Substitutions in a nanobody modelled against the acyl-CoA thioester hydrolase YbgC

Target, YbgC: MFSWPIRVYYEDTDAGGVVYHGQYLAFLERARTEMLRERGFHQQRLLEEQLGFVVRKLTIDYHHPARLDDLLEVRSEITDIRRASLTFTQTLMHKNGTLLCRAEVLVACVNISLMKPVALPESIVAEFKQ

Starting nanobody: QVQLQESGGGLVQAGGSLRLSCAASGTDFSIIMAGWYRQAPGKEREFVATILSLGTIIYADSVKGRFTISRDNAKNTVYLQMNSLKPEDTAVYYCAVLVEGEDDGGYSKSYWGQGTQVTVSS

Structure prediction before any mutation:
């Protein structure tokens, strides 16, 4: 289980101090990026190999709103590994233990030069396979 | 099911600028990745620029600092602003997209435009 902290800033919120629905996606994306980085899979290194990750499908359930100046935690786990895709299960928690949202994110590995899905690098599969 | 129409190509002097547009049309599609590619005579098609999920942008080294890719989601249109053009940029430029269709079994599919000619004279 990977954990990443998030502070809600003014730019994340509407006039009432409530986080925009779309901003939750950015919080979750940062956590996925940092989860891969912690294991040595930097975005820049992958790009040098002409590989990228794209979100194919995202399902998100909103439970409670996040607000300005909240301290949050994204908990991330890779729950499925296919030849050319990873499924992340992510929860966004308030520091007080309240569940704010839950998401499943299907991410495809693509070759950017060919504009097509390709197999995940064996190193990523080995690192996250159980 | 998805059709791409490039426009904005033409003849320009070295040092000049062009803006390419790629309009996507069709039914029941979502673009999850978009990009520009080019093919010069006698050479293989090469990557120019792409927009990935959440707005990550990648450029080929040969165009960094001169070209800018952008996207208007409301119009399903992708743009390539090309500045400081060089004769080496002469090519047919292709727009490409990766889409997720409702009824195609959950597999992503790529679509390519017919291309637009860019010619940069010295």
């Amino acid at each position: 289980m990977f954990s990443w902290p998030i502070r809600v800033y003014y730019e994340d919120t509407d006039a009432g101090g409530v986080v925009y629905h779309g901003q939750y996606l950015a919080f979750l994306e940062r956590a996925r990026t940092e989860m891969l980085r912690e294991r040595g899979f930097h975005q820049q290194r992958l790009l040098e190999e002409q590989l990228g990750f794209v979100v194919r499908k995202l399902t998100i359930d909103y439970h409670h709103p996040a607000r300005l100046d909240d301290l949050l935690e994204v908990r991330s786990e890779i729950t499925d590994i296919r030849r050319a895709s990873l499924t992340f299960t992510q929860t966004l928690m308030h520091k007080n233990g309240t569940l704010l949202c839950r998401a499943e994110v299907l991410v495809a590995c693509v070759n950017i030069s060919l504009m097509k899905p390709v197999a995940l690098p064996e190193s990523i599969v080995a690192e996250f396979k159980q | 099911q998805v059709q791409l129409q490039e426009s904005g190509g033409g003849l320009v002097q070295a040092g000049g600028s062009l803006r390419l547009s790629c309009a996507a049309s069709g039914t029941d599609f979502s673009i999850i990745m978009a990009g520009w590619y080019r093919q010069a005579p006698g050479k293989e098609r090469e990557f120019v620029a792409t927009i990935l999920s959440l707005g990550t942008i990648i450029y080929a080294d040969s165009v960094k600092g001169r070209f800018t890719i952008s996207r208007d989601n409301a119009k399903n249109t992708v743009y390539l602003q090309m500045n400081s053009l060089k004769p080496e940029d002469t090519a047919v430029y292709y727009c490409a997209v990766l889409v997720e269709g409702e009824d195609d079994g959950g597999y992503s599919k790529s679509y390519w435009g017919q291309g637009t000619q860019v010619t940069v004279s010295s």

Residues are numbered sequentially along each chain, not by an antibody scheme. The site on YbgC centred on strand residues Val54, Val55 and Arg56, with helical Glu29 on one side and a loop bearing Ile112 and the neighbouring Met115 on the other. The starting nanobody met Glu29 and Val55 with CDR2, Arg56 with CDR1 and CDR3, and the Ile112 region largely with its framework. All structures and binding effects here were computed, not measured in a laboratory.

Each candidate carried one nanobody substitution and was compared with the working design, the best found up to that point.

Leu54→Asn, in CDR2, left predicted affinity about unchanged. Leucine had rested against the target's Glu29, and asparagine kept that contact while adding a hydrogen bond. An exposed polar group must give up water to form such a bond, which may explain the lack of gain. Leu54 stayed.

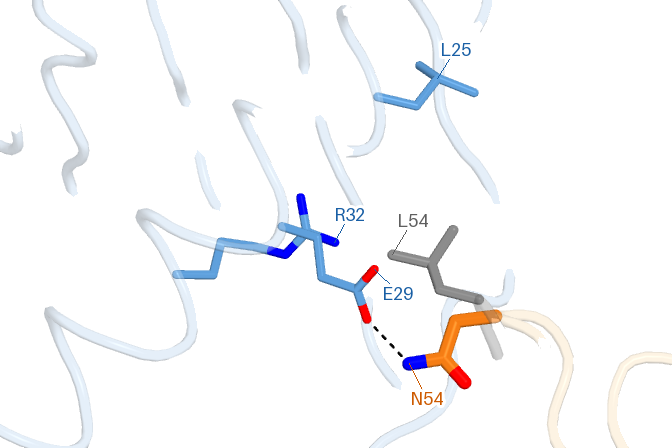
Leu54→Asn near the target's Leu25, Glu29 and Arg32, with the old side chain gray, the new one orange and target residues blue. Dashes in these pictures mark polar contacts in a single prediction; the discussion ignores those that don't recur across predictions.

Ile32→Tyr, in CDR1, improved the modelled interface. Isoleucine had reached only the target's Arg56, whereas tyrosine also covered Val54 and Ala108. The broad ring probably suited a patch formed by small hydrophobic residues and the long arginine side chain. Nearby, the nanobody's Leu98 gained contact with the target's Val110 and Met115. Tyr32 entered the working design.

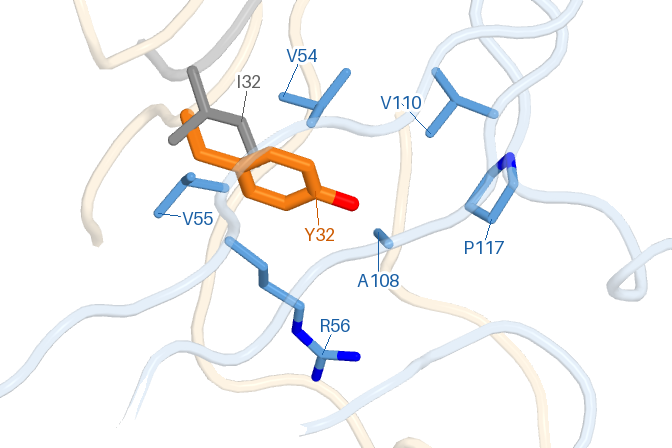
Ile32→Tyr with the target's Val54, Arg56 and Ala108.

Ser108→Gly, in CDR3, was disfavored by the calculation. Serine had lain against the target's Arg56, but glycine only grazed Arg56 and Pro117. Removing the side chain likely cost packing and may have loosened the loop, so serine was kept.

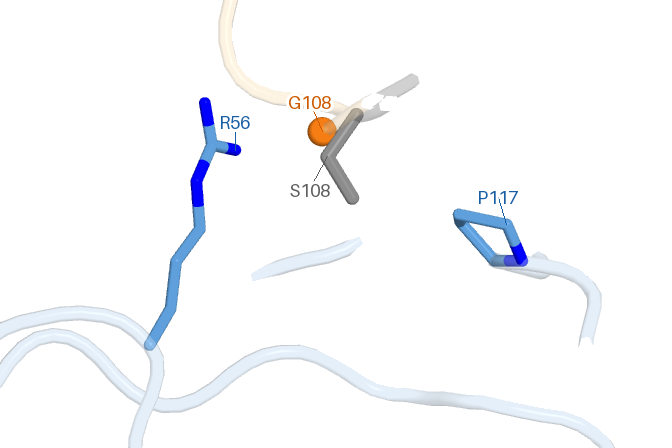
Ser108→Gly beside the target's Arg56 and Pro117.

With Leu54→Phe, predicted affinity fell. In the working design, this leucine touched the target's Glu29 and Val55. Phenylalanine retained Val55 but traded Glu29 for Leu25. Since leucine and asparagine had both reached Glu29 and fared alike, that contact may have mattered more than added hydrophobic bulk.

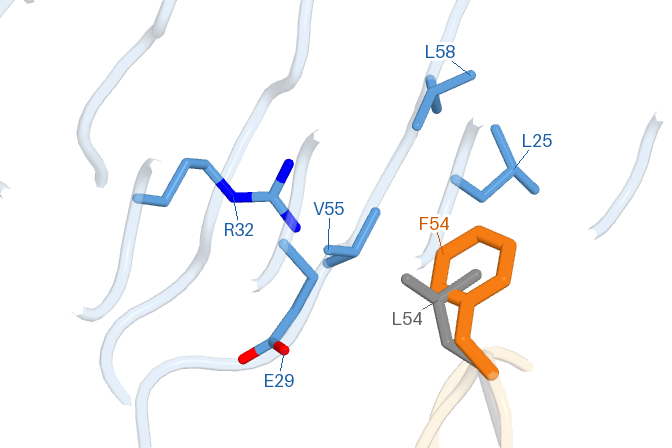
Leu54→Phe among the target's Leu25, Glu29 and Val55.

Gly106→Asp, in CDR3, was predicted to strengthen binding. Glycine had no stable contact in the working design. Aspartate packed against the target's Arg82 and Ala84, and hydrogen-bonded to Ser85 and the backbone of Arg83 and Ala84. The nanobody backbone at positions 105 and 106 also bonded to the target's Arg56. A short, negative side chain plausibly suited this arginine-rich edge, where backbone NH groups could donate hydrogen bonds. Asp106 was carried forward.

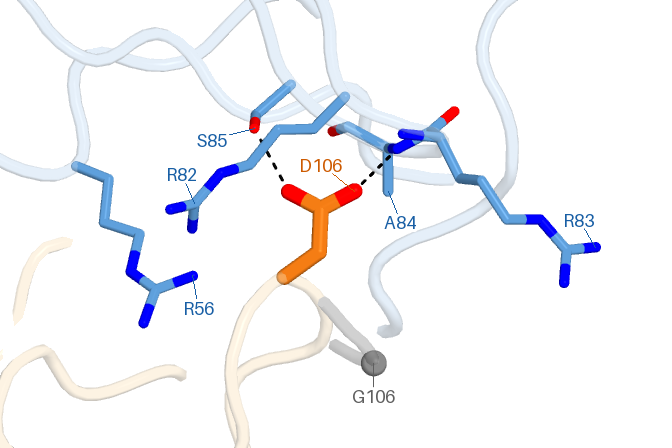
Gly106→Asp near the target's Arg56 and Arg82 through Ser85, with the old binder laid onto the new pose.

The modelled interface deteriorated with Asp106→Trp. Tryptophan lay against the target's Arg83, Ala84, Pro117 and Val118, but made none of aspartate's hydrogen bonds. The target's Arg56 also lost its salt bridge to the nanobody's Glu100 and its bond to Gly105. Hydrophobic surface apparently could not replace that polar network, and Asp106 remained.

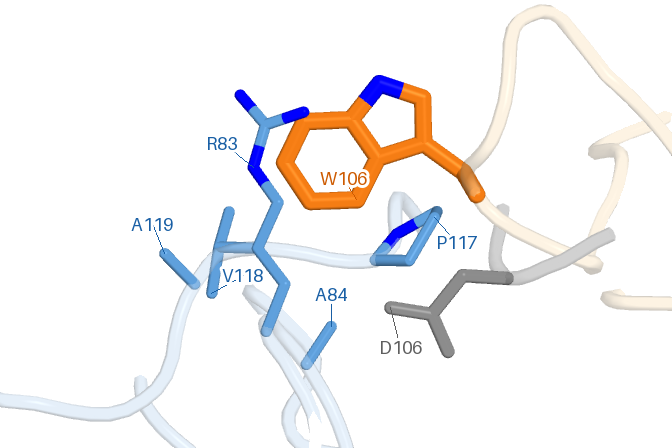
Asp106→Trp with the target's Arg83, Ala84, Pro117 and Val118, the old binder laid onto the new pose.

Leu98→Tyr, in CDR3, was predicted to bind far worse. Leucine had nestled among the target's Val110, Met115 and Pro117. The tyrosine variant could not be placed reliably on the target, so its contacts were unknown. A long, rigid ring may simply have been too large for that hydrophobic space.

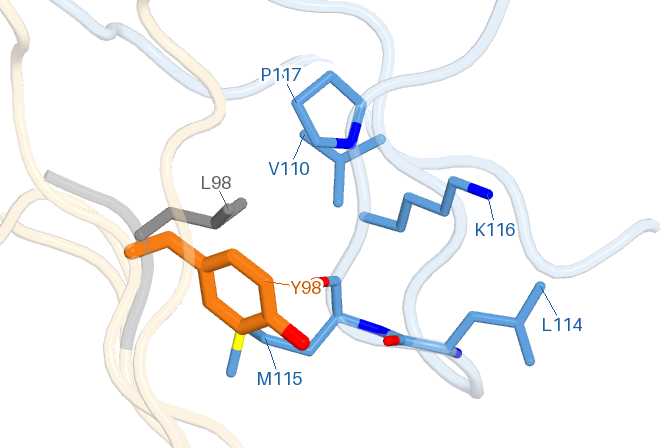
Leu98→Tyr near the target's Val110, Met115 and Pro117, with the variant laid onto the earlier design's pose.

Ser110→Leu, also in CDR3, lowered predicted affinity. Both side chains touched the target's Met115, but with leucine present the framework's Trp112 no longer did. The larger residue may have displaced an existing partner, a loss that new contact between the nanobody's Ile58 and the target's Ile112 did not offset.

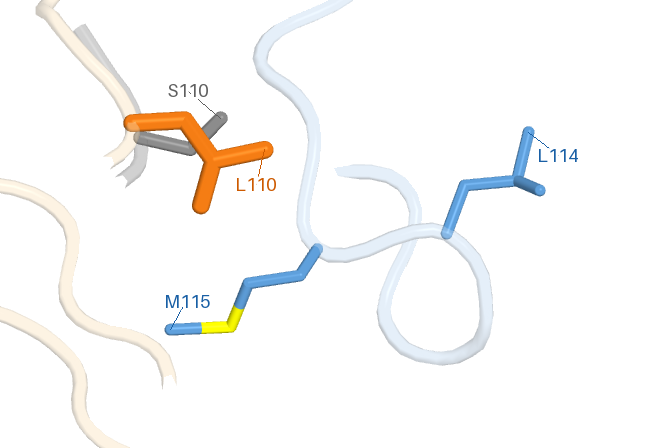
Ser110→Leu beside the target's Leu114 and Met115.

The calculation strongly disfavored Tyr32→Asp. Aspartate formed a salt bridge with the target's Arg56 and still touched Val54, but no longer reached Ala108. The nanobody's Gly105 also lost its bond to Arg56. Pairing opposite charges can look attractive, yet this position seemed to value a broad nonpolar surface more, and the nanobody's Glu100 already supplied an acid nearby. Tyr32 was retained.

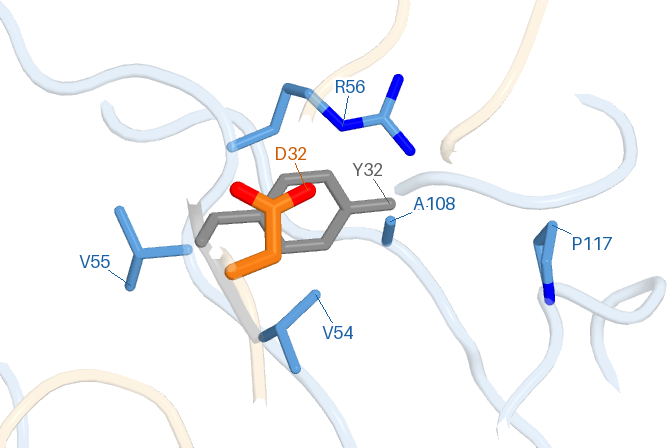
Tyr32→Asp with the target's Val54, Arg56 and Ala108.

Predicted affinity rose with Gly55→Leu, in CDR2. Glycine had made no lasting contact, while leucine packed against the target's helical Ala26 and Glu29 and bonded to Glu29 through its backbone. Its neighbours rearranged: the nanobody's Ser53 switched its hydrogen bond from the target's Val55 to Glu29, and Leu52 paired backbone to backbone with Val55. Although Tyr32 lost the target's Ala108, the loop appeared better seated between helix and strand. Leu55 joined the working design.

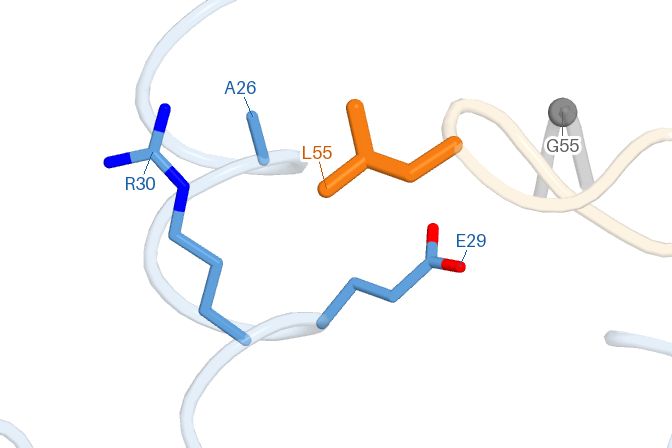
Gly55→Leu against the target's Ala26, Glu29 and Arg30, with the old binder laid onto the new pose.

Glu100→Leu, in CDR3, was predicted to weaken binding greatly. Glutamate had formed a salt bridge with the target's Arg56. Leucine instead packed on Val54, Arg56 and Ala108, while the nanobody's Tyr32 lost its hold on Val54 and Arg56. The substitution thus seemed to remove a charge partner and compete for the tyrosine's patch at once.

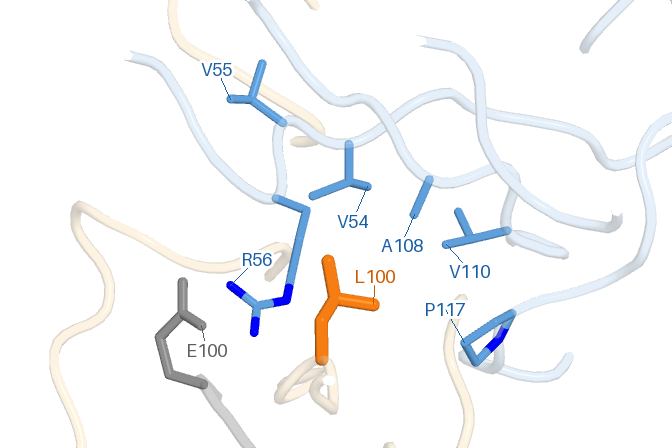
Glu100→Leu near the target's Val54, Arg56 and Ala108, with the old binder laid onto the new pose.

Leu98→Val was predicted to bind worse. Both residues touched the target's Met115 and Pro117, so the contacts did not explain the difference. Shorter valine may have filled the space less snugly, which, alongside the tyrosine result, suggested a narrow size preference.

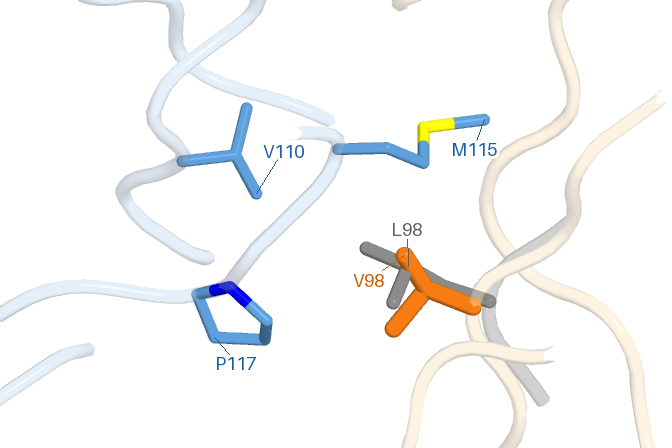
Leu98→Val by the target's Val110, Met115 and Pro117.

With Gly35→Trp, at the end of CDR1, the modelled interface deteriorated sharply. Glycine had only brushed the target's Met115. Tryptophan packed on it and hydrogen-bonded to the backbone of Ile112, but the nanobody's Met33, Tyr37 and Phe47 lost their packing on the target's Met115, Ser113 and Ile112, respectively. The glycine had probably been leaving room for the target's loop.

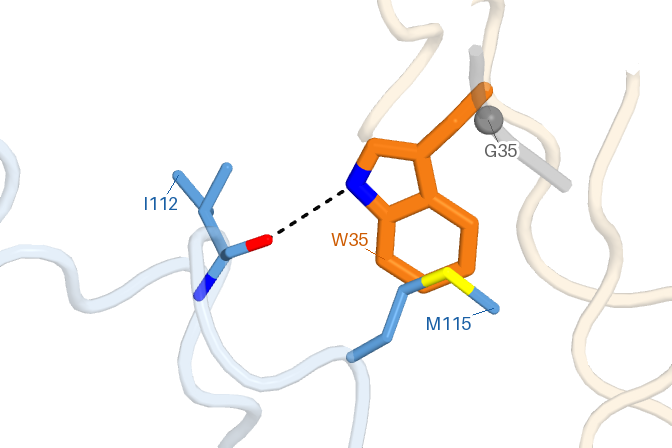
Gly35→Trp beside the target's Ile112 and Met115.

Predicted affinity fell steeply with Val97→Met, in CDR3. Valine had made only marginal contact with the target's Met115, and the variant yielded no dependable binding pose. Contacts offered no explanation, though valine may have supported the base of CDR3 from within the nanobody.

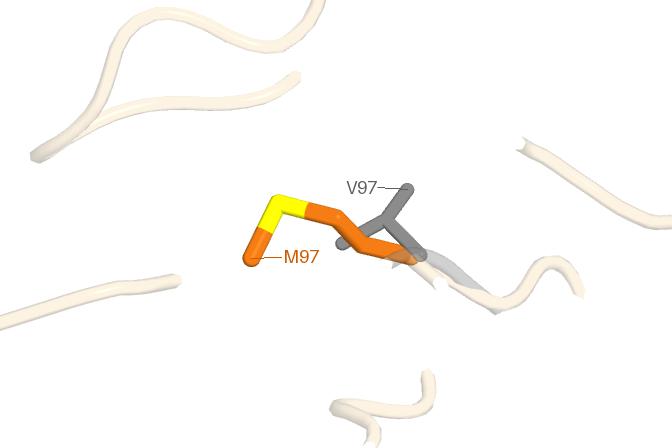
Val97→Met, with the variant laid onto the earlier design's pose and no target residue close enough to be drawn.

Leu55→Pro was disfavored by the calculation. Proline kept neither leucine's packing on the target's Ala26 and Glu29 nor its backbone bond to Glu29, and the nanobody's Leu52 lost its pairing with the target's Val55. Proline has no backbone NH to donate and restricts loop shape, either of which could have unseated CDR2.

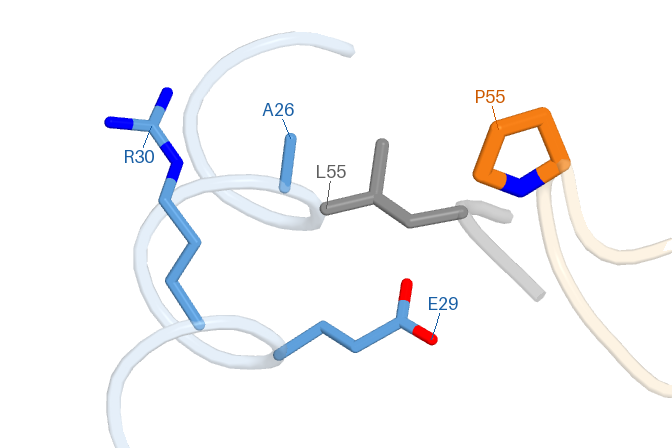
Leu55→Pro near the target's Ala26, Glu29 and Arg30.

Ser53→Asn, in CDR2, was predicted to weaken binding. Serine had hydrogen-bonded to the target's Glu29 and touched Val55. Asparagine merely rested against Glu29 and bonded to the backbone of the target's Phe53 and Val55, while the nanobody's Leu52 lost its pairing with Val55. The longer side chain seemed to compete with a bond the loop already made, and serine stayed.

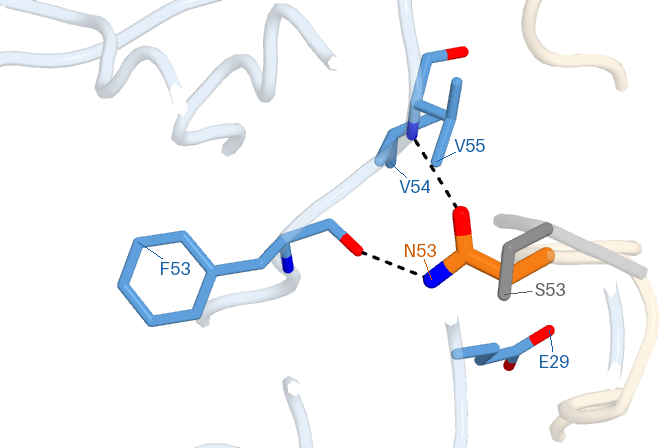
Ser53→Asn with the target's Glu29, Phe53, Val54 and Val55.

The best design overall carried Ile32→Tyr/Gly55→Leu/Gly106→Asp and was predicted to bind far better than the starting nanobody, with a confidently modelled interface. Asp106's earlier contacts did not persist in this model, which left its exact role uncertain.

Final nanobody: QVQLQESGGGLVQAGGSLRLSCAASGTDFSIYMAGWYRQAPGKEREFVATILSLLTIIYADSVKGRFTISRDNAKNTVYLQMNSLKPEDTAVYYCAVLVEGEDDGDYSKSYWGQGTQVTVSS

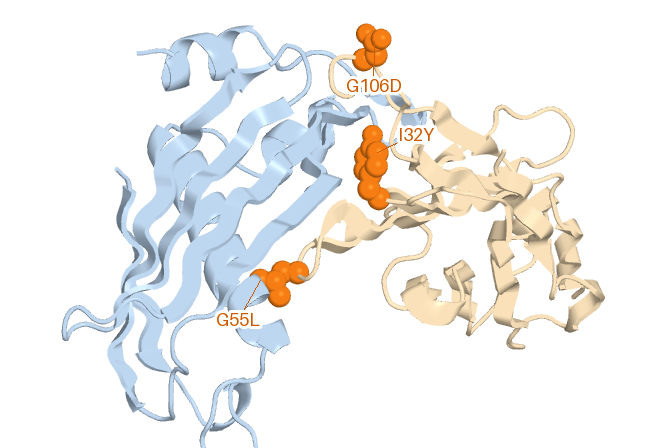
The whole final complex, with the target pale blue, the binder pale orange and side chains that differ from the start as orange spheres.

Around the target's Val54 and Arg56, the predictions favor an aromatic ring at nanobody position 32 and an acid at 100, with serine over glycine at 108. At the arginine-rich edge, they prefer aspartate at 106 to glycine or tryptophan. Against the target's Ala26, Glu29 and Val55, they favor leucine at nanobody position 55, a small hydrogen-bonding serine at 53 and a CDR2 backbone free to bond to both helix and strand. The target's hydrophobic Ile112, Met115 and Pro117 are best met by leucine at nanobody position 98 and undisturbed packing from Met33, Tyr37, Phe47 and Trp112. The calculations argue against added bulk at nanobody positions 35, 54, 97, 98 and 110, proline at 55, and new contacts gained by displacing established ones.